# Mutating a nanobody against a KTSC domain-containing protein

Target, a KTSC domain-containing protein from Mesorhizobium: MPVQKAAALEPERYTVYCADDRIEVSFWDIEQMKVRAGSNVCQFQSYTSYSNALNFAQKNFGGEGATCSC

Starting nanobody binder, numbered sequentially along the chain: QVQLVESGGGLVQAGGSLKVSCAASGRTISEYSMAWFRQAPGKEREFVSGIFKGGGTFYADSVKGRFTISRDNTKNTVSLQMDSLKPEDTAVYYCAAHANGLIITLEPEEYDYWGQGTQVTVSS

Here is the predicted structure of the unmutated complex.
């Protein structure tokens, strides 16, 4: 098998989700989130900076783990 | 194609209440996320409130506790009840629709359909 591989697939964005009624910041897209968290997933703002996504979660919901609803 | 038409804007005194409504036509909005944005003179269009297809809501800090978004999929409408109005709430209010009913975002450019707006003026 070749040792050279295509450029790594990197997440472009960090997204704030409501997953299973809790706020979560993740680089996964919404379809990947549904695989892990089931059908109870919706998304809010995306950022190119993890810290900006965390700040959004903190400011608007009280941080990761805070309750939310889809 | 979805057409959105806002109504219910007007002049109201500070501390008062007003309800704006958004009538959708062309397609049912049952699978859409719906949002209200507003734009005051000389300012950028800013997010006010949104509602997912499942009914979950999200509010900008500046309106939380004062404004209530709701949707009625049988009437194909979205409404924004605005209580405890302040002069800084003066703006043109726009209804917007996102084709993915699981997404609400602060970015106006992410929304697929827009209404023409309704003017809300709050006098002191």
């Amino acid at each position: 098998m070749p040792v050279q591989k295509a450029a790594a697939l990197e997440p472009e964005r960090y997204t704030v989700y409501c997953a299973d009624d809790r706020i979560e910041v993740s680089f996964w897209d919404i379809e990947q989130m549904k695989v892990r968290a089931g059908s109870n997933v919706c998304q809010f703002q995306s950022y190119t900076s993890y810290s900006n996504a965390l700040n959004f979660a903190q400011k608007n919901f009280g941080g990761e783990g805070a309750t939310c609803s889809c | 194609q979805v057409q959105l038409v806002e109504s219910g804007g007007g002049l109201v005194q500070a501390g008062g209440s007003l309800k704006v409504s958004c009538a959708a036509s062309g397609r049912t909005i049952s699978e859409y996320s719906m949002a209200w944005f507003r734009q005051a003179p000389g300012k950028e269009r800013e997010f006010v409130s949104g509602i997912f297809k499942g009914g979950g809501t999200f509010y900008a800090d500046s309106v939380k506790g004062r404004f209530t978004i709701s949707r009625d999929n049988t009437k194909n409408t979205v409404s924004l009840q605005m209580d405890s109005l302040k002069p800084e709430d003066t703006a043109v209010y726009y209804c917007a629709a996102h084709a993915n009913g699981l997404i609400i975002t602060l970015e106006p450019e992410e929304y697929d359909y827009w209404g023409q707006g309704t003017q809300v003026t709050v006098s002191s």

All structures and binding effects here are computer predictions, not measurements.

1. Binder G55 in CDR2 grazes target C70, and I104 in CDR3 shares a backbone hydrogen bond with target Q43. Would G55I+I104V outcompete the starting design? Prediction: yes, plausibly it would. V104 keeps its bond, and I55 gains a backbone bond to target C70, perhaps because isoleucine restrains the loop more than glycine. Neither mutation can be credited alone. This becomes the working design.

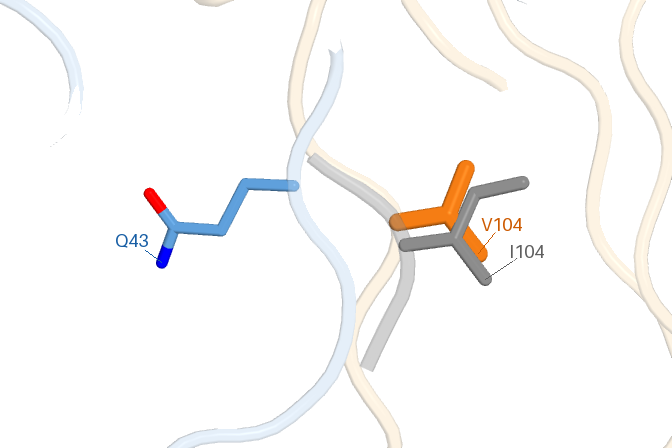
I104V beside target Q43, with the old side chain gray, the new one orange and the target blue. Throughout, dashed lines are the polar contacts of just the one model drawn; some don't hold up in repeat predictions, and the text doesn't count them.

2. In CDR3, binder L102 rests against target I30 and K34, and both L102 and V104 bond backbone to backbone with target Q43. If built, would L102W+V104Q beat the working design? Prediction: probably not; it would fall far short. No reliable binding position emerges. Tryptophan may be too bulky here, or glutamine may support the backbone pairing poorly.

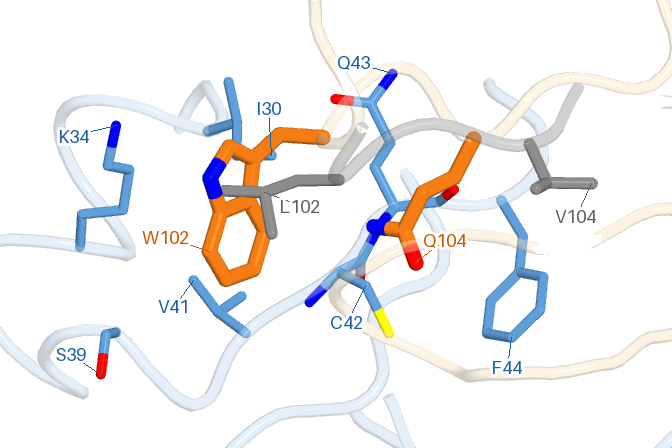
L102W+V104Q overlaid on the earlier pose, near target I30, K34 and Q43.

3. Binder I55 bonds to the backbone of target C70, while F58 in CDR2 lies against target F44, F56, N60 and F61. Is I55V+F58L tolerated without loss of affinity? Prediction: yes, with affinity about unchanged. V55 keeps the bond, and L58 retains all but target F61, suggesting that smaller hydrophobic residues can serve here. The working design stays.

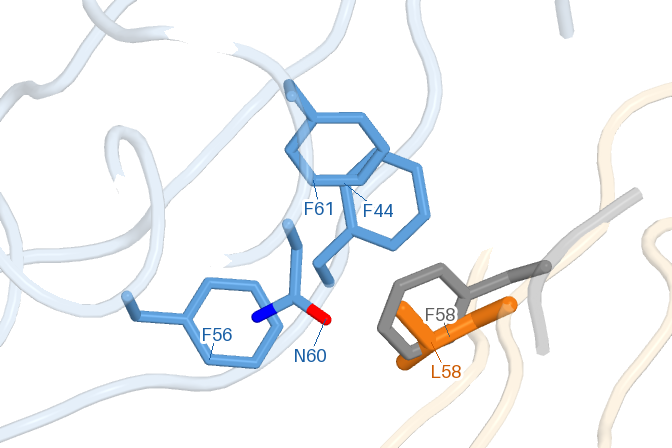
F58L among target F44, F56, N60 and F61.

4. Binder F52 in CDR2 contacts target strand residues C42, Q43 and F44, and F58 meets target F44, F56, N60 and F61. With F52V+F58L, is binding tightened or loosened? Prediction: tightened, by the look of it. V52 touches target C42 and C70, and L58 keeps all of phenylalanine's partners. Binder K64 gains a hydrogen bond to target N60, while binder T105 loses one to target Q45. The smaller pair may let CDR2 settle more comfortably. The working design now carries F52V+G55I+F58L+I104V.

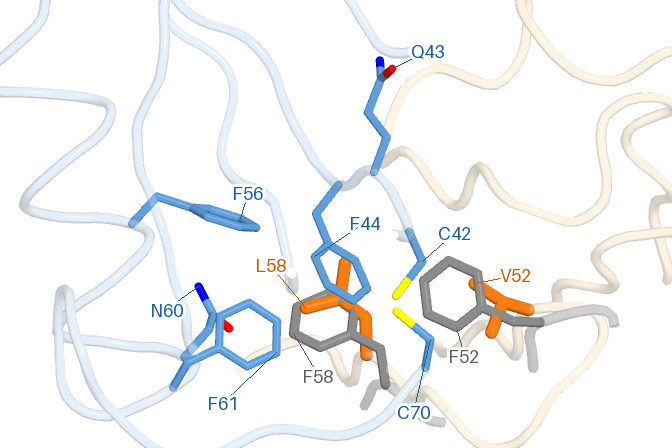
F52V+F58L with target C42, F44, F56, N60, F61 and C70.

5. In CDR3, binder I103 leans on target Q43, and T105 brushes target F44 and Q45. Would I103Q+T105V outcompete the working design? Prediction: no, plausibly it would lose heavily. The complex has no dependable arrangement. Glutamine gives up a branched hydrophobic side chain and valine removes a hydroxyl; either loss could matter.

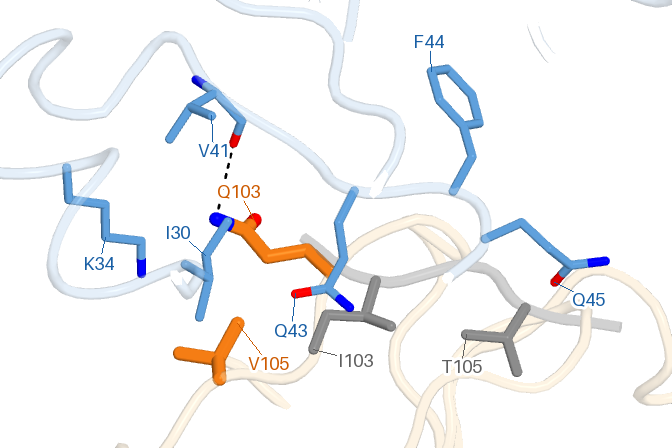
I103Q+T105V near target Q43, F44 and Q45.

6. Binder L102 touches target I30 and, like V104, pairs with the backbone of target Q43. Assuming L102V+V104Y were made, would it bind better than the working design? Prediction: probably far worse. Its placement is uncertain. Valine may be too short to reach the target helix, or tyrosine too large beside the strand.

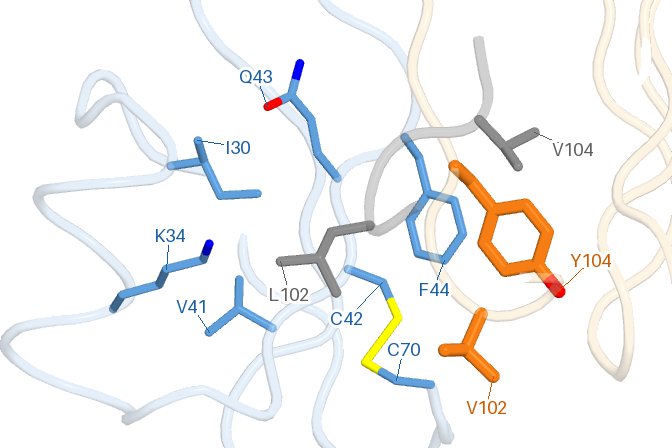
L102V+V104Y near target I30, Q43 and F44.

7. Binder I103 and V104 meet target Q43 through packing and a backbone bond, respectively. Is I103V+V104I tolerated without loss of affinity? Prediction: no, affinity drops. Both contacts persist, and I104 also reaches target F44, so the contacts do not explain the drop. The working design stays.

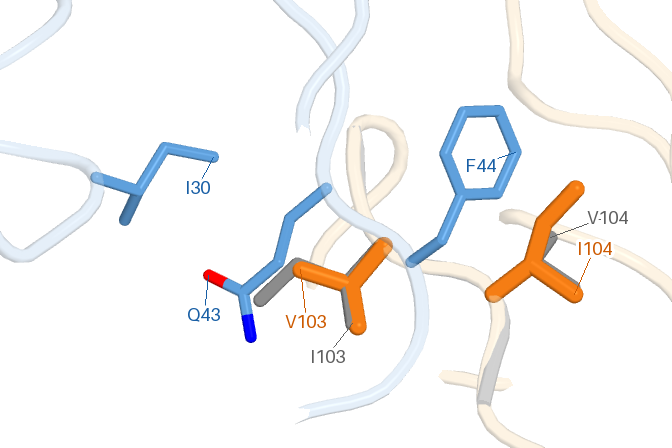
I103V+V104I with target I30, Q43 and F44.

8. Binder L58 sits against target F44, F56, N60 and F61, and V104 bonds to target Q43. Does L58R+V104I tighten or loosen binding? Prediction: it appears to loosen it greatly. No credible complex results. Since I104 allows a defined complex in design 7, the likelier culprit is arginine, which brings a charge into a largely aromatic patch.

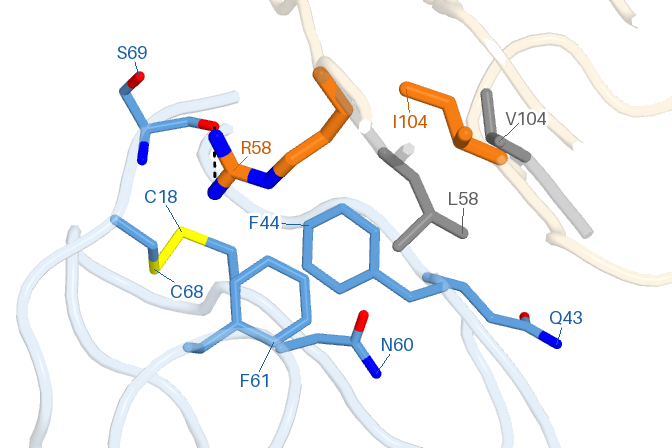
L58R+V104I near target Q43, F44, N60 and F61.

9. Binder L58 occupies that aromatic patch, while A99 in CDR3 has no lasting target contact. Would L58F+A99R outcompete the working design? Prediction: no, plausibly it would lose by a wide margin. The binder finds no clear seat. F58 fits in earlier designs, so arginine may disturb CDR3, or phenylalanine may suit the loop less once V52 is present.

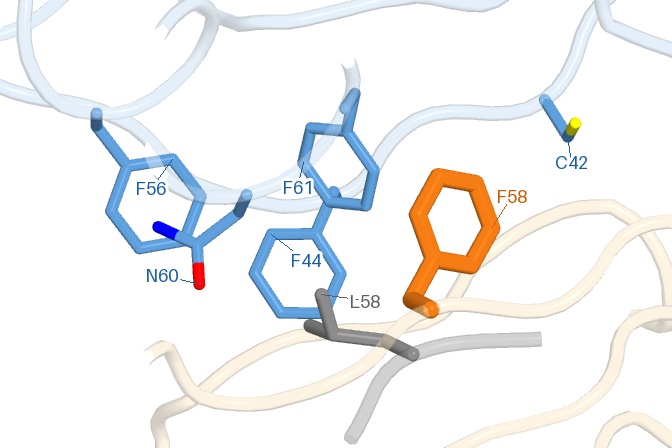
L58F near target F44, F56, N60 and F61.

10. Binder G56 in CDR2 skims target S69 and C70, and L58 lies in the aromatic patch. If built, would G56N+L58Y beat the working design? Prediction: probably not; it would trail badly. How it would bind is unresolved. The loop may need glycine's flexibility, or tyrosine's hydroxyl may be awkward to bury.

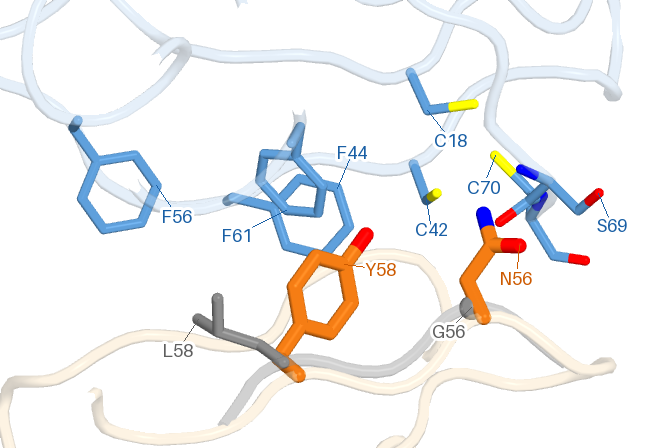
G56N+L58Y overlaid on the earlier pose, near target F44, F56, F61, S69 and C70.

11. Binder V52 contacts target C42 and C70, while L102 touches target I30 and bonds to target Q43. Is V52F+L102N tolerated without loss of affinity? Prediction: no, much affinity is lost. No trustworthy arrangement appears. Adding bulk in CDR2 while removing a hydrophobic side chain from CDR3 may unsettle both loops.

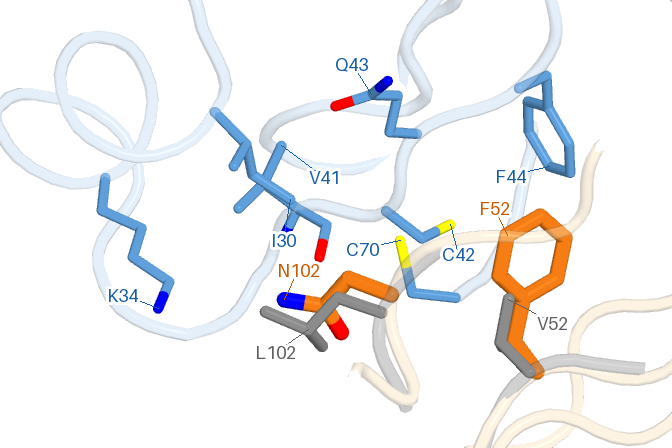
V52F+L102N overlaid on the earlier pose, near target I30, C42, Q43 and C70.

12. Binder I55 touches target S69 and bonds to the backbone of target C70, while I103 rests on target Q43. With I55P+I103V, is binding tightened or loosened? Prediction: loosened, it seems. V103 keeps its partner. P55 touches target C70 but loses the bond and the contact with target S69. Proline lacks a backbone NH and constrains the loop, which may contribute.

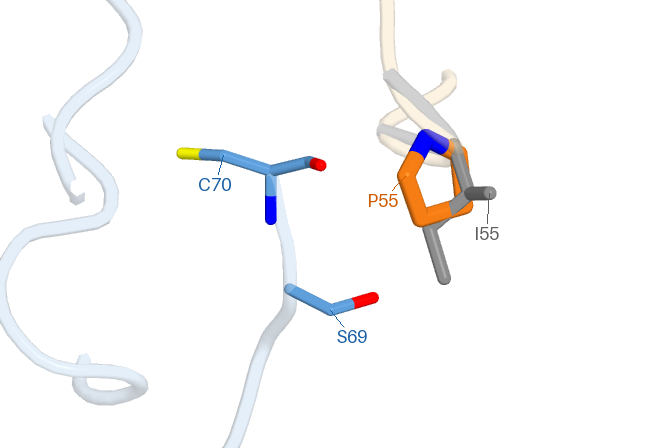
I55P beside target S69 and C70.

13. Binder Y59 in CDR2 lightly touches target N60, and V104 pairs with target Q43. Would Y59L+V104A outcompete the working design? Prediction: no, plausibly it would be much weaker. Its position on the target is unclear. Alanine favors an extended backbone less than valine does, and tyrosine may help support the binder's own fold.

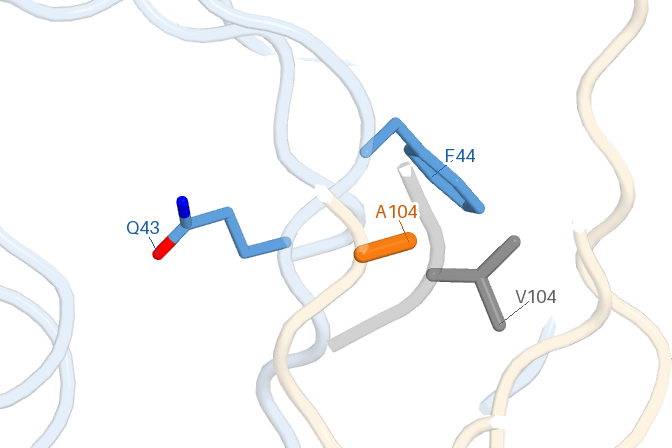
V104A beside target Q43 and F44.

14. Binder L58 contacts the aromatic patch, with Y59 at its edge by target N60. Assuming L58F+Y59A were made, would it beat the working design? Prediction: probably not, by a long way. No convincing complex forms. This design shares L58F with design 9 and the loss of Y59 with design 13, so either could be responsible.

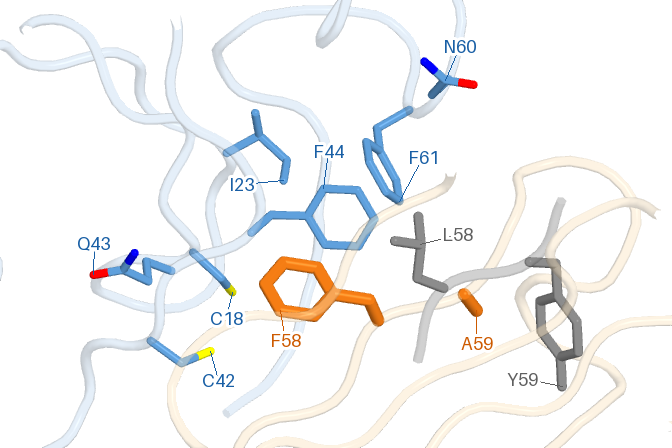
L58F+Y59A near target F44, N60 and F61.

15. Binder L102 touches target I30 and bonds to target Q43, on which I103 also leans. Is L102N+I103V tolerated without loss of affinity? Prediction: no, affinity falls. V103 keeps its contact. N102 keeps the backbone bond but trades target I30 for C42, which binder V52 no longer touches. Losing leucine's hydrophobic contact may contribute, though L102N alone evidently need not cause the collapse in design 11.

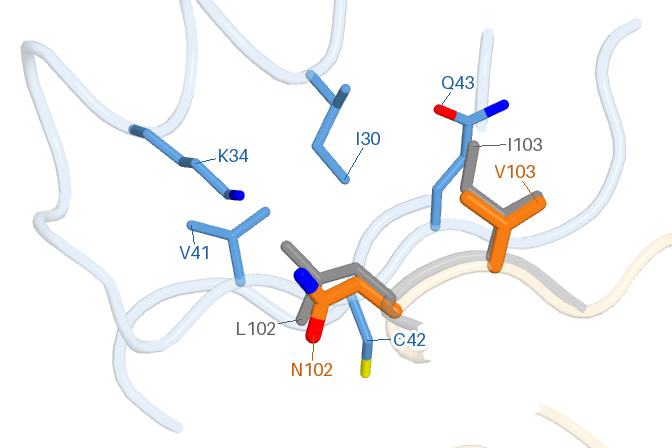
L102N+I103V with target I30, C42 and Q43.

16. Binder V52 meets target C42 and C70, and I103 meets target Q43. Does V52F+I103V tighten or loosen binding? Prediction: it looks looser. F52 adds target Q43 and F44, V103 keeps its contact, and binder T105 regains its bond to target Q45, so the contacts do not account for the loss. Every design with I103V is predicted weaker, which casts suspicion on that mutation, although it is never tested alone.

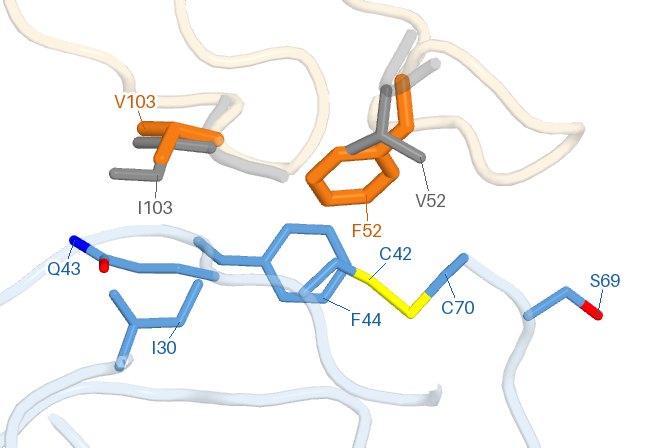
V52F+I103V with target C42, Q43, F44 and C70.

The best overall is design 4, F52V+G55I+F58L+I104V, with a confidently modelled interface and far better predicted binding than the start.

Final sequence: QVQLVESGGGLVQAGGSLKVSCAASGRTISEYSMAWFRQAPGKEREFVSGIVKGIGTLYADSVKGRFTISRDNTKNTVSLQMDSLKPEDTAVYYCAAHANGLIVTLEPEEYDYWGQGTQVTVSS

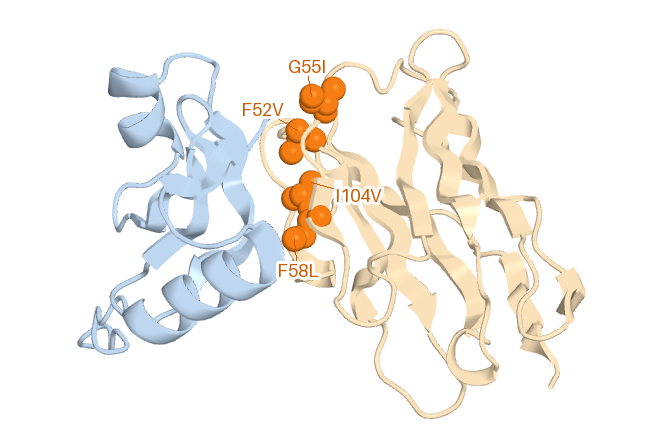
The final complex, with the target pale blue, the binder pale orange and mutated side chains as orange spheres.

For this target, the predictions favor backbone pairing supported by moderately sized hydrophobic side chains. In CDR3, binder L102 and V104 pair with target Q43, and binder L106 and E107 hydrogen-bond to target Q45. Leucines at 102 and 106 also reach target helix residues I30 and F56, respectively. Isoleucine looks preferable at 103, and compact, branched valine at 104.

In CDR2, the predictions favor valine at 52 against target C42 and C70, isoleucine or perhaps valine at 55 with its backbone bonded to target C70, and leucine at 58 in the aromatic patch. In the framework, binder D61 adds a salt bridge to target K59, and binder K64 a hydrogen bond to target N60.

The predictions argue against proline at binder position 55, charged or polar groups at 58, large size changes at 104, and replacing G56, Y59, L102 or I103. Because every mutation comes paired with another, these single-position preferences remain inferences.